The target is a CENP-V/GFA domain-containing protein from Gammaproteobacteria.

Target sequence: MDTDTRYPLKGSCNCGDIRYEVTAPFVAQIACHCMQCQKHTQSAFSLVGALRAGDFTITAGTPAKWTKTADSGNRIDCYFCARCGNRIYHHNPQQPQLIRLKLGTLEDNRVINPAMHIWTECKQPWYQIPEGVPSYPQQPPAKS

Starting nanobody (VHH), numbered sequentially along the chain: EVQLVESGGGLVQAGGSLRLSCVASGIILNKYEHAWYRQPPGNERDWVATIILSTTFYADSVKGRFTVSRDNAKNTLYLQMNSLEPEDTATYYCWDYFYDIWGQGTLVTVSS

Modelled complex:
């Protein structure tokens, strides 16, 4: 239990048009080093927080949406700010109870503490994963 | 080759129980996120349950009756299904978040 964290947590896109609140602890936080995540973030990895949908509320603005279809056929709604382009969260409509928040949009970045690093086979070589944090160098499945 | 293989399906009378298993090959089941889905005959695939780390989520239709769990020593994801109803009849699939793949499915038939 994070007894020092004061809820609600607040966040926004870079321009401030989209604002949100998180009212309970994240179920999990991860750092994903896969190449898609690097492209999405234009950075070393994506920071994603899984949380219950009931703990997430847009408090201002209306995010734009685009929808991608994963290889499995799952449809993922990707929400972002139309004005500044900032990605806010992802949502699979077939898993309605879950939101996947882009953690870099939180106002207080001190709450960001990924419990694990995944796809570290793709990790940029200059970055060192903190000691003691689980990492998984999982390779993507071969197209076989 | 990464594959998920479901088993444990079969015919059961209403009110009965079954435990489904999902075994991964070619990978070790990660401890992050896995899910069970089901496809009733003639219908679309519906979400049933998700496990993320140690936290579980359930569709309203199965909450209180089904329990998802995993056994890391056996590289196996489980779905314990109790108080089965005819509406639970479906092919049940396990799903892996990292690879975004499904297994082949295991048929559960609940007779009234």
């Amino acid at each position: 239990m994070d007894t020092d964290t004061r809820y609600p947590l607040k966040g926004s896109c870079n321009c401030g048009d989209i604002r949100y609140e998180v009212t309970a602890p994240f179920v999990a936080q991860i750092a994903c080093h896969c190449m898609q995540c690097q492209k999405h973030t234009q950075s070393a990895f994506s920071l994603v927080g899984a949380l219950r949908a009931g703990d997430f509320t847009i408090t201002a603005g209306t995010p734009a949406k685009w929808t991608k279809t994963a290889d499995s056929g799952n449809r993922i709604d990707c929400y972002f700010c139309a004005r500044c382009g900032n990605r806010i969260y992802h949502h699979n409509p077939q898993q309605p109870q879950l939101i996947r928040l882009k953690l870099g949009t939180l106002e207080d970045n001190r709450v960001i503490n990924p419990a694990m690093h995944i796809w570290t086979e793709c990790k940029q070589p200059w970055y060192q994963i903190p000691e003691g944090v689980p990492s998984y160098p999982q390779q993507p499945p071969a197209k076989s | 080759e990464v594959q998920l293989v479901e088993s444990g399906g079969g015919l059961v009378q209403a009110g009965g129980s079954l435990r489904l298993s999902c075994v991964a090959s070619g990978i070790i089941l990660n401890k992050y996120e896995h899910a069970w889905y089901r496809q009733p005959p003639g219908n679309e695939r519906d979400w049933v349950a998700t496990i993320i780390l140690s936290t579980t989520f359930y569709a309203d239709s199965v909450k209180g009756r089904f329990t998802v769990s995993r056994d890391n020593a056996k590289n196996t994801l489980y779905l314990q299904m109790n108080s089965l109803e005819p509406e639970d009849t479906a092919t049940y699939y396990c799903w892996d978040y990292f690879y975004d793949i499904w297994g082949q499915g295991t048929l559960v038939t609940v007779s009234s």

Nothing here has been measured: every structure and every effect on binding is a computed prediction.

Consider A35G/F57Y. Relative to the starting design, the first incumbent, predicted affinity falls sharply. In the incumbent, F57 of CDR2 lies against target V27, R52 and L98, while binder A35 only grazes target Q95. The variant cannot be placed reliably on the target, so its contacts are unknown. Tyrosine may bring a hydroxyl into a spot that cannot satisfy it, or glycine may loosen the backbone. Neither substitution is kept.

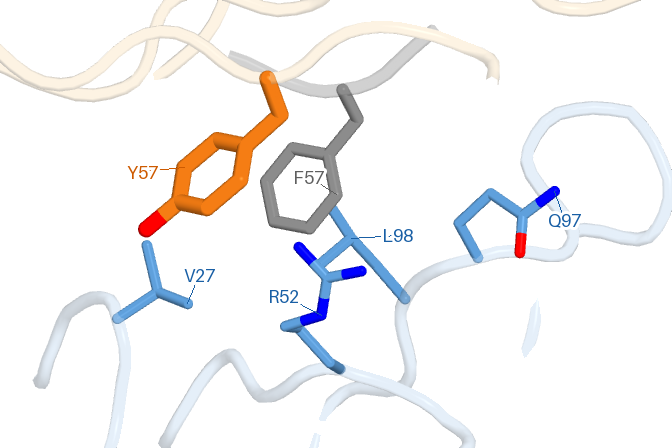
F57Y beside target V27, R52, Q97 and L98, with the old side chain gray, the new one orange and the target's residues blue. Here and below, any dashes link polar atoms that lie close in one sampled model; some don't hold up in repeat predictions, and the text doesn't count them.

Following F57N/A59S, the binder is expected to hold the target far less tightly, and the incumbent stays. Again there is no trustworthy pose. Binder A59 makes only glancing contact with target Q97, so suspicion falls mainly on position 57: a small, polar asparagine is a poor substitute for a ring that covers target V27 and L98.

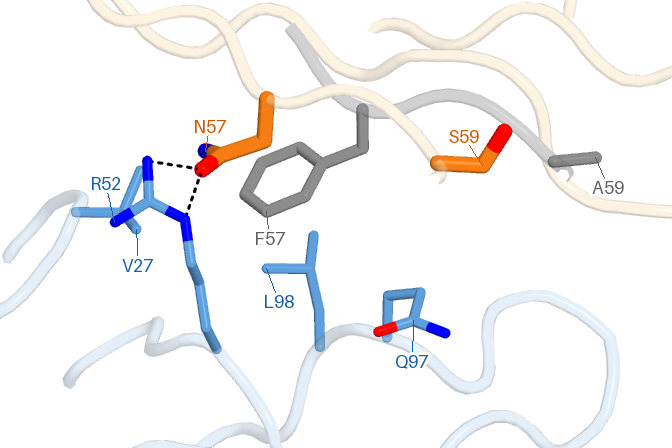
F57N/A59S with target V27, R52, Q97 and L98.

Variant Y32K/F98G behaves as a compromised binder in the prediction and is dropped. Binder Y32, in CDR1, rests on target I30 and M116, and F98, in CDR3, on target I118. The lysine meets target Y136 instead, the glycine makes a backbone hydrogen bond to target W119, and binder Y97 reaches target R100. These gains apparently do not repay the removal of aromatic rings from a hydrophobic surface.

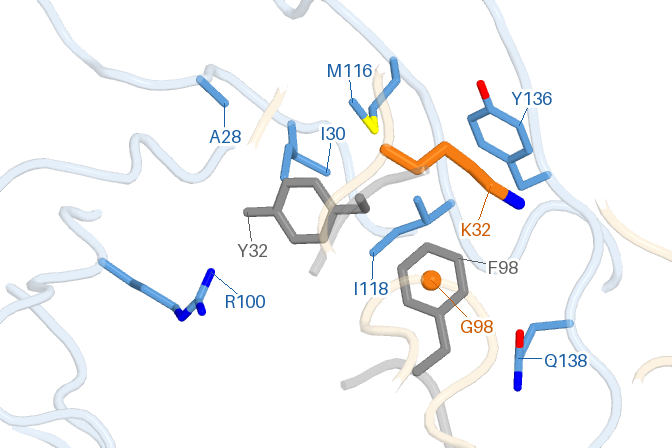
Y32K/F98G among target I30, R100, M116, I118 and Y136.

In the modelled complex, F98R/D100T binds less favorably than the incumbent, which remains. Arginine gives up target I118 and merely brushes P137 and Q138. Threonine leans on target D71, without the hydrogen bonds that D100 makes to target S72. Binder Y37 and Y97 pick up target N74 and I118, respectively, but hydrogen bonds from binder R45 to target Q94 and from binder W102 to target S72 disappear. Both lost packing and lost polar contacts could contribute.

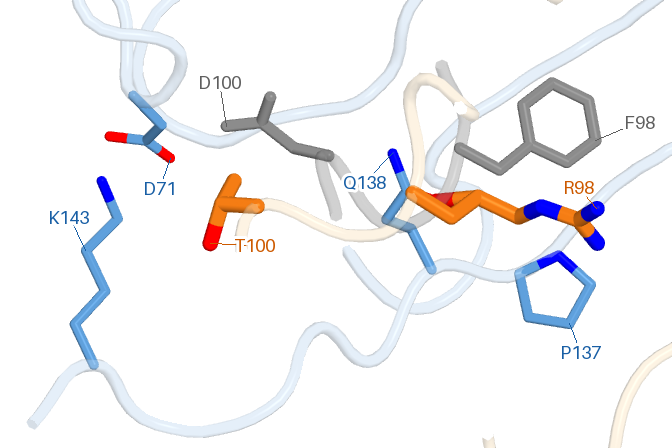
F98R/D100T near target D71, P137, Q138 and K143, with the old binder laid onto the new pose.

A quick look at E33F/F57Y suggests that it badly hurts predicted binding, and it is discarded. Binder E33 forms a salt bridge with target R100, which an uncharged phenylalanine cannot reproduce. The variant has no dependable pose to examine. Because F57Y also appears in the unfavorable A35G/F57Y, the loss cannot be assigned to the salt bridge alone.

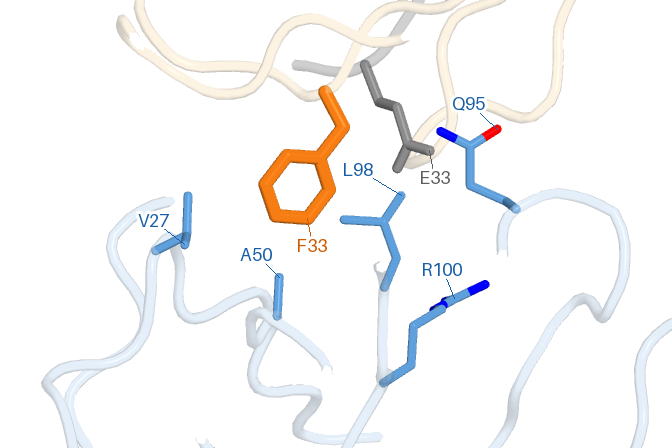
E33F with target V27, A50, Q95, L98 and R100.

Consider N30K/D100N. Computed affinity is lowered, so the incumbent stands. Binder N30 has no steady partner, and the lysine finds one in target Y136. Asparagine at 100, however, loses the hydrogen bonds to target S72. As in F98R/D100T, binder R45 and W102 lose their hydrogen bonds while Y37 gains one to target N74; here binder F57 also reaches target Q97. The repeated pattern suggests that aspartate helps seat this side of the binder in a way that neutral side chains do not.

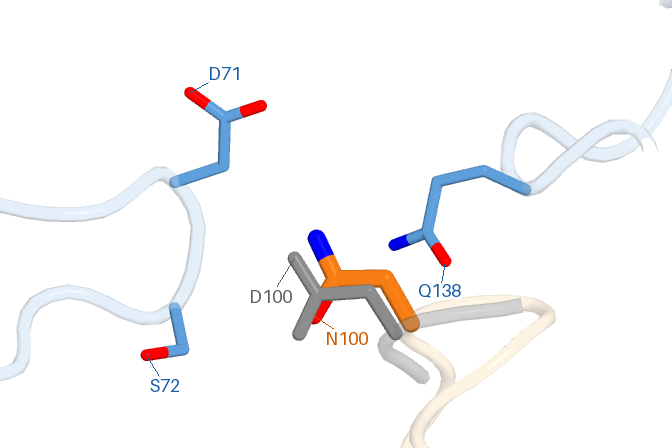
D100N near target D71, S72 and Q138, with the old binder laid onto the new pose.

Following A35H/I52T, the binder is predicted to bind much less tightly, and the pair is set aside. I52 of CDR2 sits on the aliphatic side chains of target V27 and L98. Threonine offers them less nonpolar surface, and histidine may crowd the space near target Q95. Without a credible pose, both explanations remain inferences.

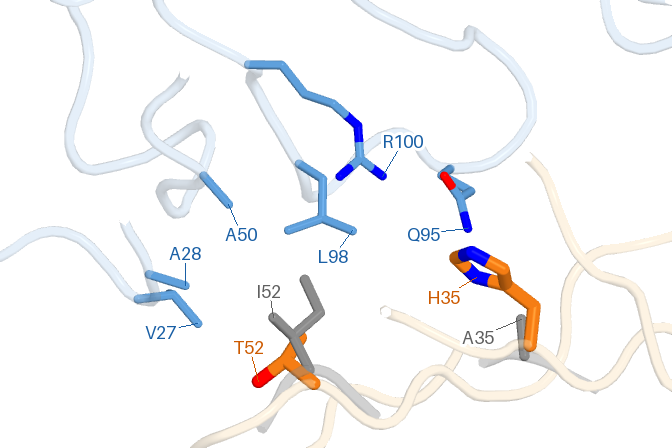
A35H/I52T laid onto the earlier design's pose, with target V27, A28, Q95 and L98.

Variant F57L/F98I behaves as an improved binder in the prediction and becomes the incumbent. Binder L57 lets go of target V27 but keeps R52 and L98. Binder I98 retains target I118, adds Y136 and forms a backbone hydrogen bond to W119. Elsewhere, binder Y37 meets target Q94 and binder Y97 meets target R100, although D100 loses its bond to the backbone of target S72. Glycine at 98 also reaches W119, but isoleucine does so while preserving hydrophobic packing. That is a plausible advantage, though the share belonging to F57L is unknown.

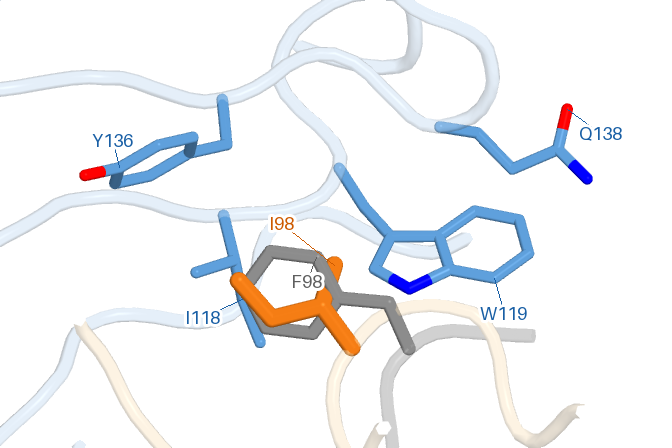
F98I with target I118, W119, Y136 and Q138.

In the modelled complex, E33D/I52N binds far less favorably than the new incumbent and is not kept. In the incumbent, E33 hydrogen-bonds to target Q95 as well as pairing with R100, and I52 covers target V27 and A28. The variant's placement is uncertain. Aspartate keeps the charge but may be too short to reach the same partners, while asparagine brings an amide to a nonpolar patch.

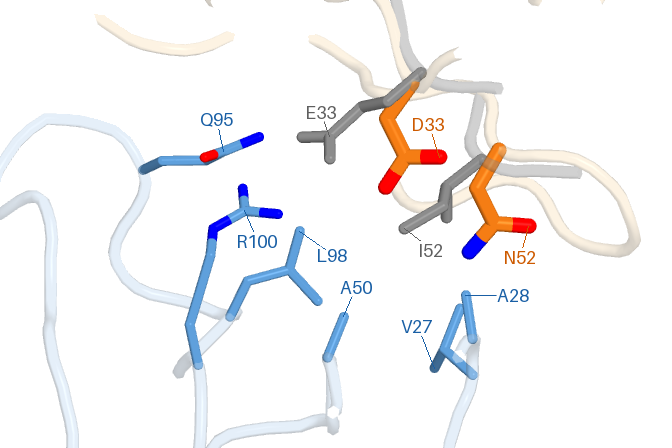
E33D/I52N laid onto the earlier design's pose, with target V27, A28, Q95 and R100.

At first pass, K31I/E33L/I52L seems to damage predicted binding severely, leaving the incumbent in place. No reliable pose emerges. Binder K31 only skims target Y136, and leucine at 52 remains hydrophobic, albeit differently branched. E33L is the likeliest cause, since leucine can neither pair with target R100 nor hydrogen-bond to Q95 through its side chain.

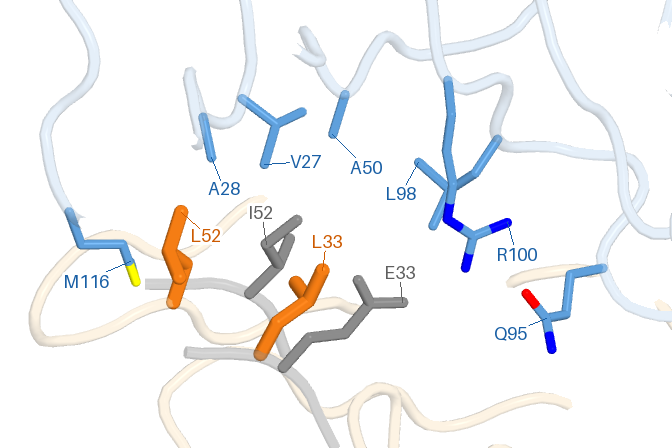
E33L and I52L among target V27, A28, Q95, L98 and R100.

Consider E33N/I98L. Predicted affinity drops far below that of the incumbent, which stays. The complex is too uncertain to read, but asparagine removes the charge facing target R100, and leucine may fit target I118 and Y136 less well than β-branched isoleucine. Replacements of E33 keep coinciding with large losses, though always alongside another substitution.

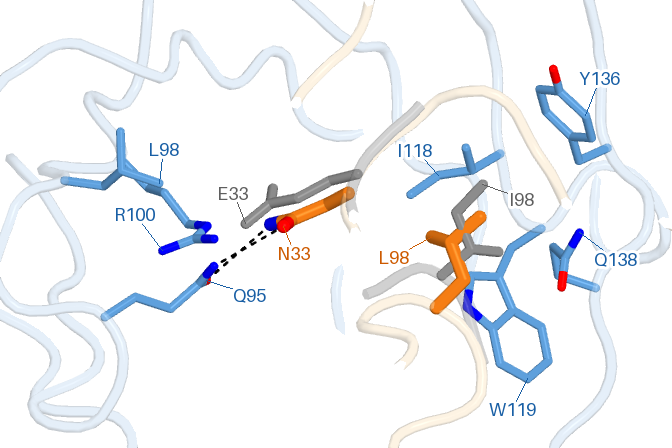
E33N/I98L with target Q95, R100, I118, W119 and Y136.

Following K31P/H34L, the binder is expected to bind more tightly, and this variant takes over as incumbent. Where lysine scarcely reaches target Y136, proline nestles against both M116 and Y136. Its compact ring suits those side chains and may also stiffen CDR1. Position 34 has no steady target contact before or after, so any effect of H34L is presumably indirect. Meanwhile, binder Y99 trades packing against target P140 for a hydrogen bond to the backbone of Q138.

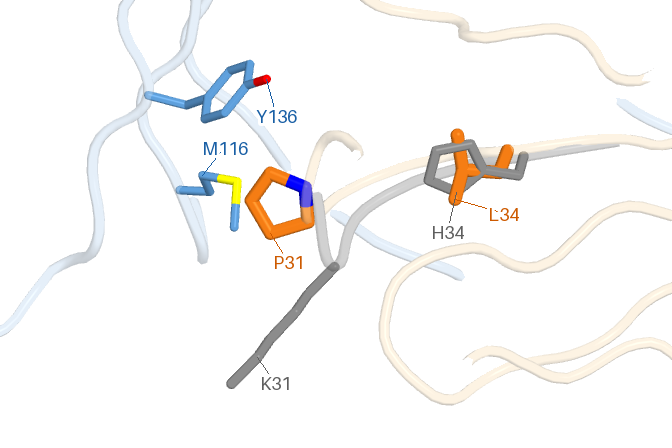
K31P/H34L with target M116 and Y136.

Variant Y32R/L57D/I98L is modelled as a severely compromised binder and is rejected. In the incumbent, Y32 covers target A28 and I30, L57 meets target R52 and L98, and I98 fits against target I118, W119 and Y136. The variant finds no convincing pose. Burying new charges against nonpolar residues is probably costly, even with target R52 as a possible partner for aspartate, and I98L may add to the damage.

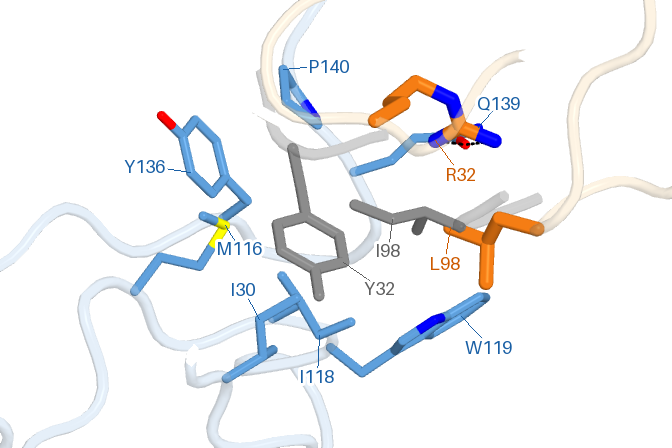
Y32R and I98L among target I30, M116, I118, W119 and Y136.

In the modelled complex, I28G/T55S/I98V binds more favorably than the incumbent and replaces it. Each side chain shrinks. Binder G28 gives up target P141 but keeps the backbone hydrogen bond to Y136, and S55 now only grazes target V27. Binder V98 stops packing against target W119, yet retains the backbone bond to it and the contacts with I118 and Y136.

The new contacts come from neighbors. Binder I27 moves from target P140 to Y136, and binder Y99 leaves target Q138 to lie against W119 and hydrogen-bond to E121. Smaller residues may give the loops room to settle, though no single substitution can take the credit.

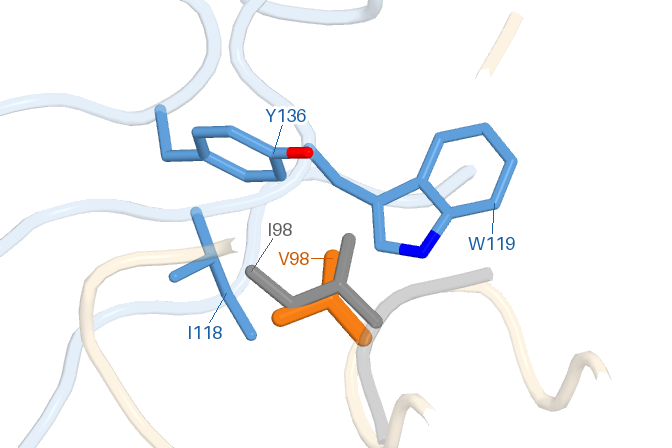
I98V with target I118, W119 and Y136.

A quick look at P31Y/Y32F suggests a large loss of predicted binding, so the incumbent holds. Binder F32 keeps the contacts of Y32 with target A28, I30 and M116. Tyrosine at 31, by contrast, loses M116 and hardly reaches target Y136, and binder I27, G28 and V98 all lose their hold on Y136 too. This points toward the replacement of proline, perhaps because a bulkier residue disturbs CDR1, although a role for the hydroxyl of Y32 is not excluded.

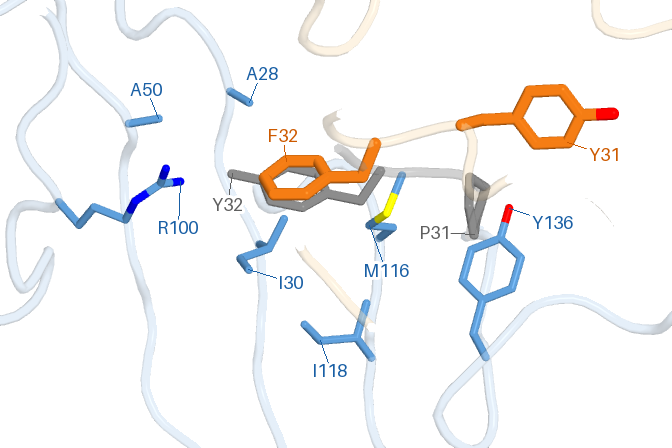
P31Y/Y32F among target A28, I30, M116 and Y136.

Consider L57F/Y99L. Computed affinity is greatly lowered, and the incumbent is retained. Phenylalanine regains target V27 and R52, and binder W47, I52 and W102 add contacts. Leucine at 99, however, only brushes target Q138, abandoning tyrosine's packing against W119, E121 and Y136 and its hydrogen bond to E121. Binder I27, G28 and N30 also come away from target Y136. Extra contact elsewhere apparently cannot make up for the loss of this cluster.

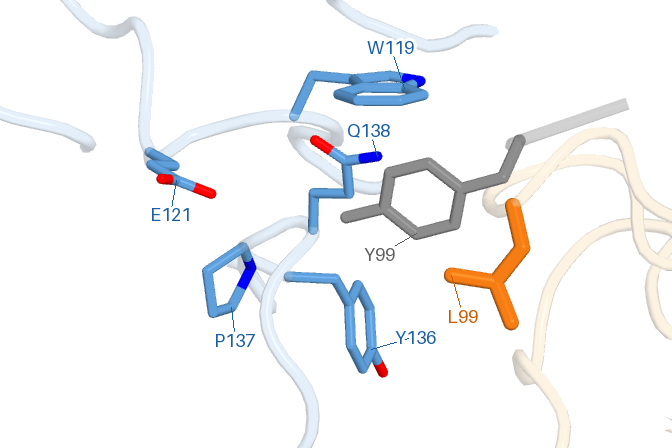
Y99L with target W119, E121, Y136, P137 and Q138.

The best design overall carries I28G/K31P/H34L/T55S/F57L/F98V. It is predicted to bind far better than the starting nanobody, and its interface is modelled with confidence.

Final sequence: EVQLVESGGGLVQAGGSLRLSCVASGIGLNPYELAWYRQPPGNERDWVATIILSSTLYADSVKGRFTVSRDNAKNTLYLQMNSLEPEDTATYYCWDYVYDIWGQGTLVTVSS

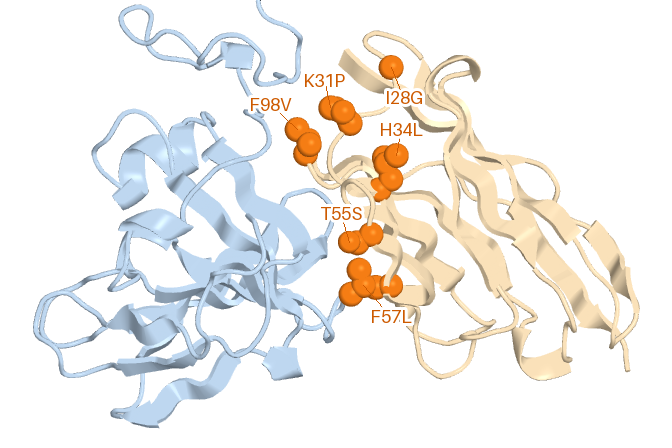
The whole final complex, with the target pale blue, the binder pale orange and the side chains that differ from the start as orange spheres.

The predictions favor a binder that surrounds target Y136 with both CDR1 and CDR3. In CDR1, that means packing from I27 and N30, a backbone hydrogen bond from position 28 and a compact proline at 31. In CDR3, it means a β-branched hydrophobic residue at 98, which covers target I118 while its backbone bonds to W119, and a tyrosine at 99 that reaches target W119 and E121.

They also favor glutamate at binder position 33, facing target R100 and Q95, and aspartate at 100, facing target S72 and N74. Nonpolar cover comes from an aromatic ring at 32, over target A28, I30 and M116, and from aliphatic residues at 52, 53 and 57, over target V27, A28 and L98. Binder Y37, R45, W47, T50 and Y58 hold the target stretch from Q94 to Q97, though alternatives there are untested.

The changes to avoid, on these predictions, are replacing E33, neutralizing D100, putting polar side chains at 52 or 57, placing charges at 32 or 98, and pulling the loops away from target Y136. Because every variant combines substitutions, these preferences are inferred from patterns across variants, and none is established for a single position alone.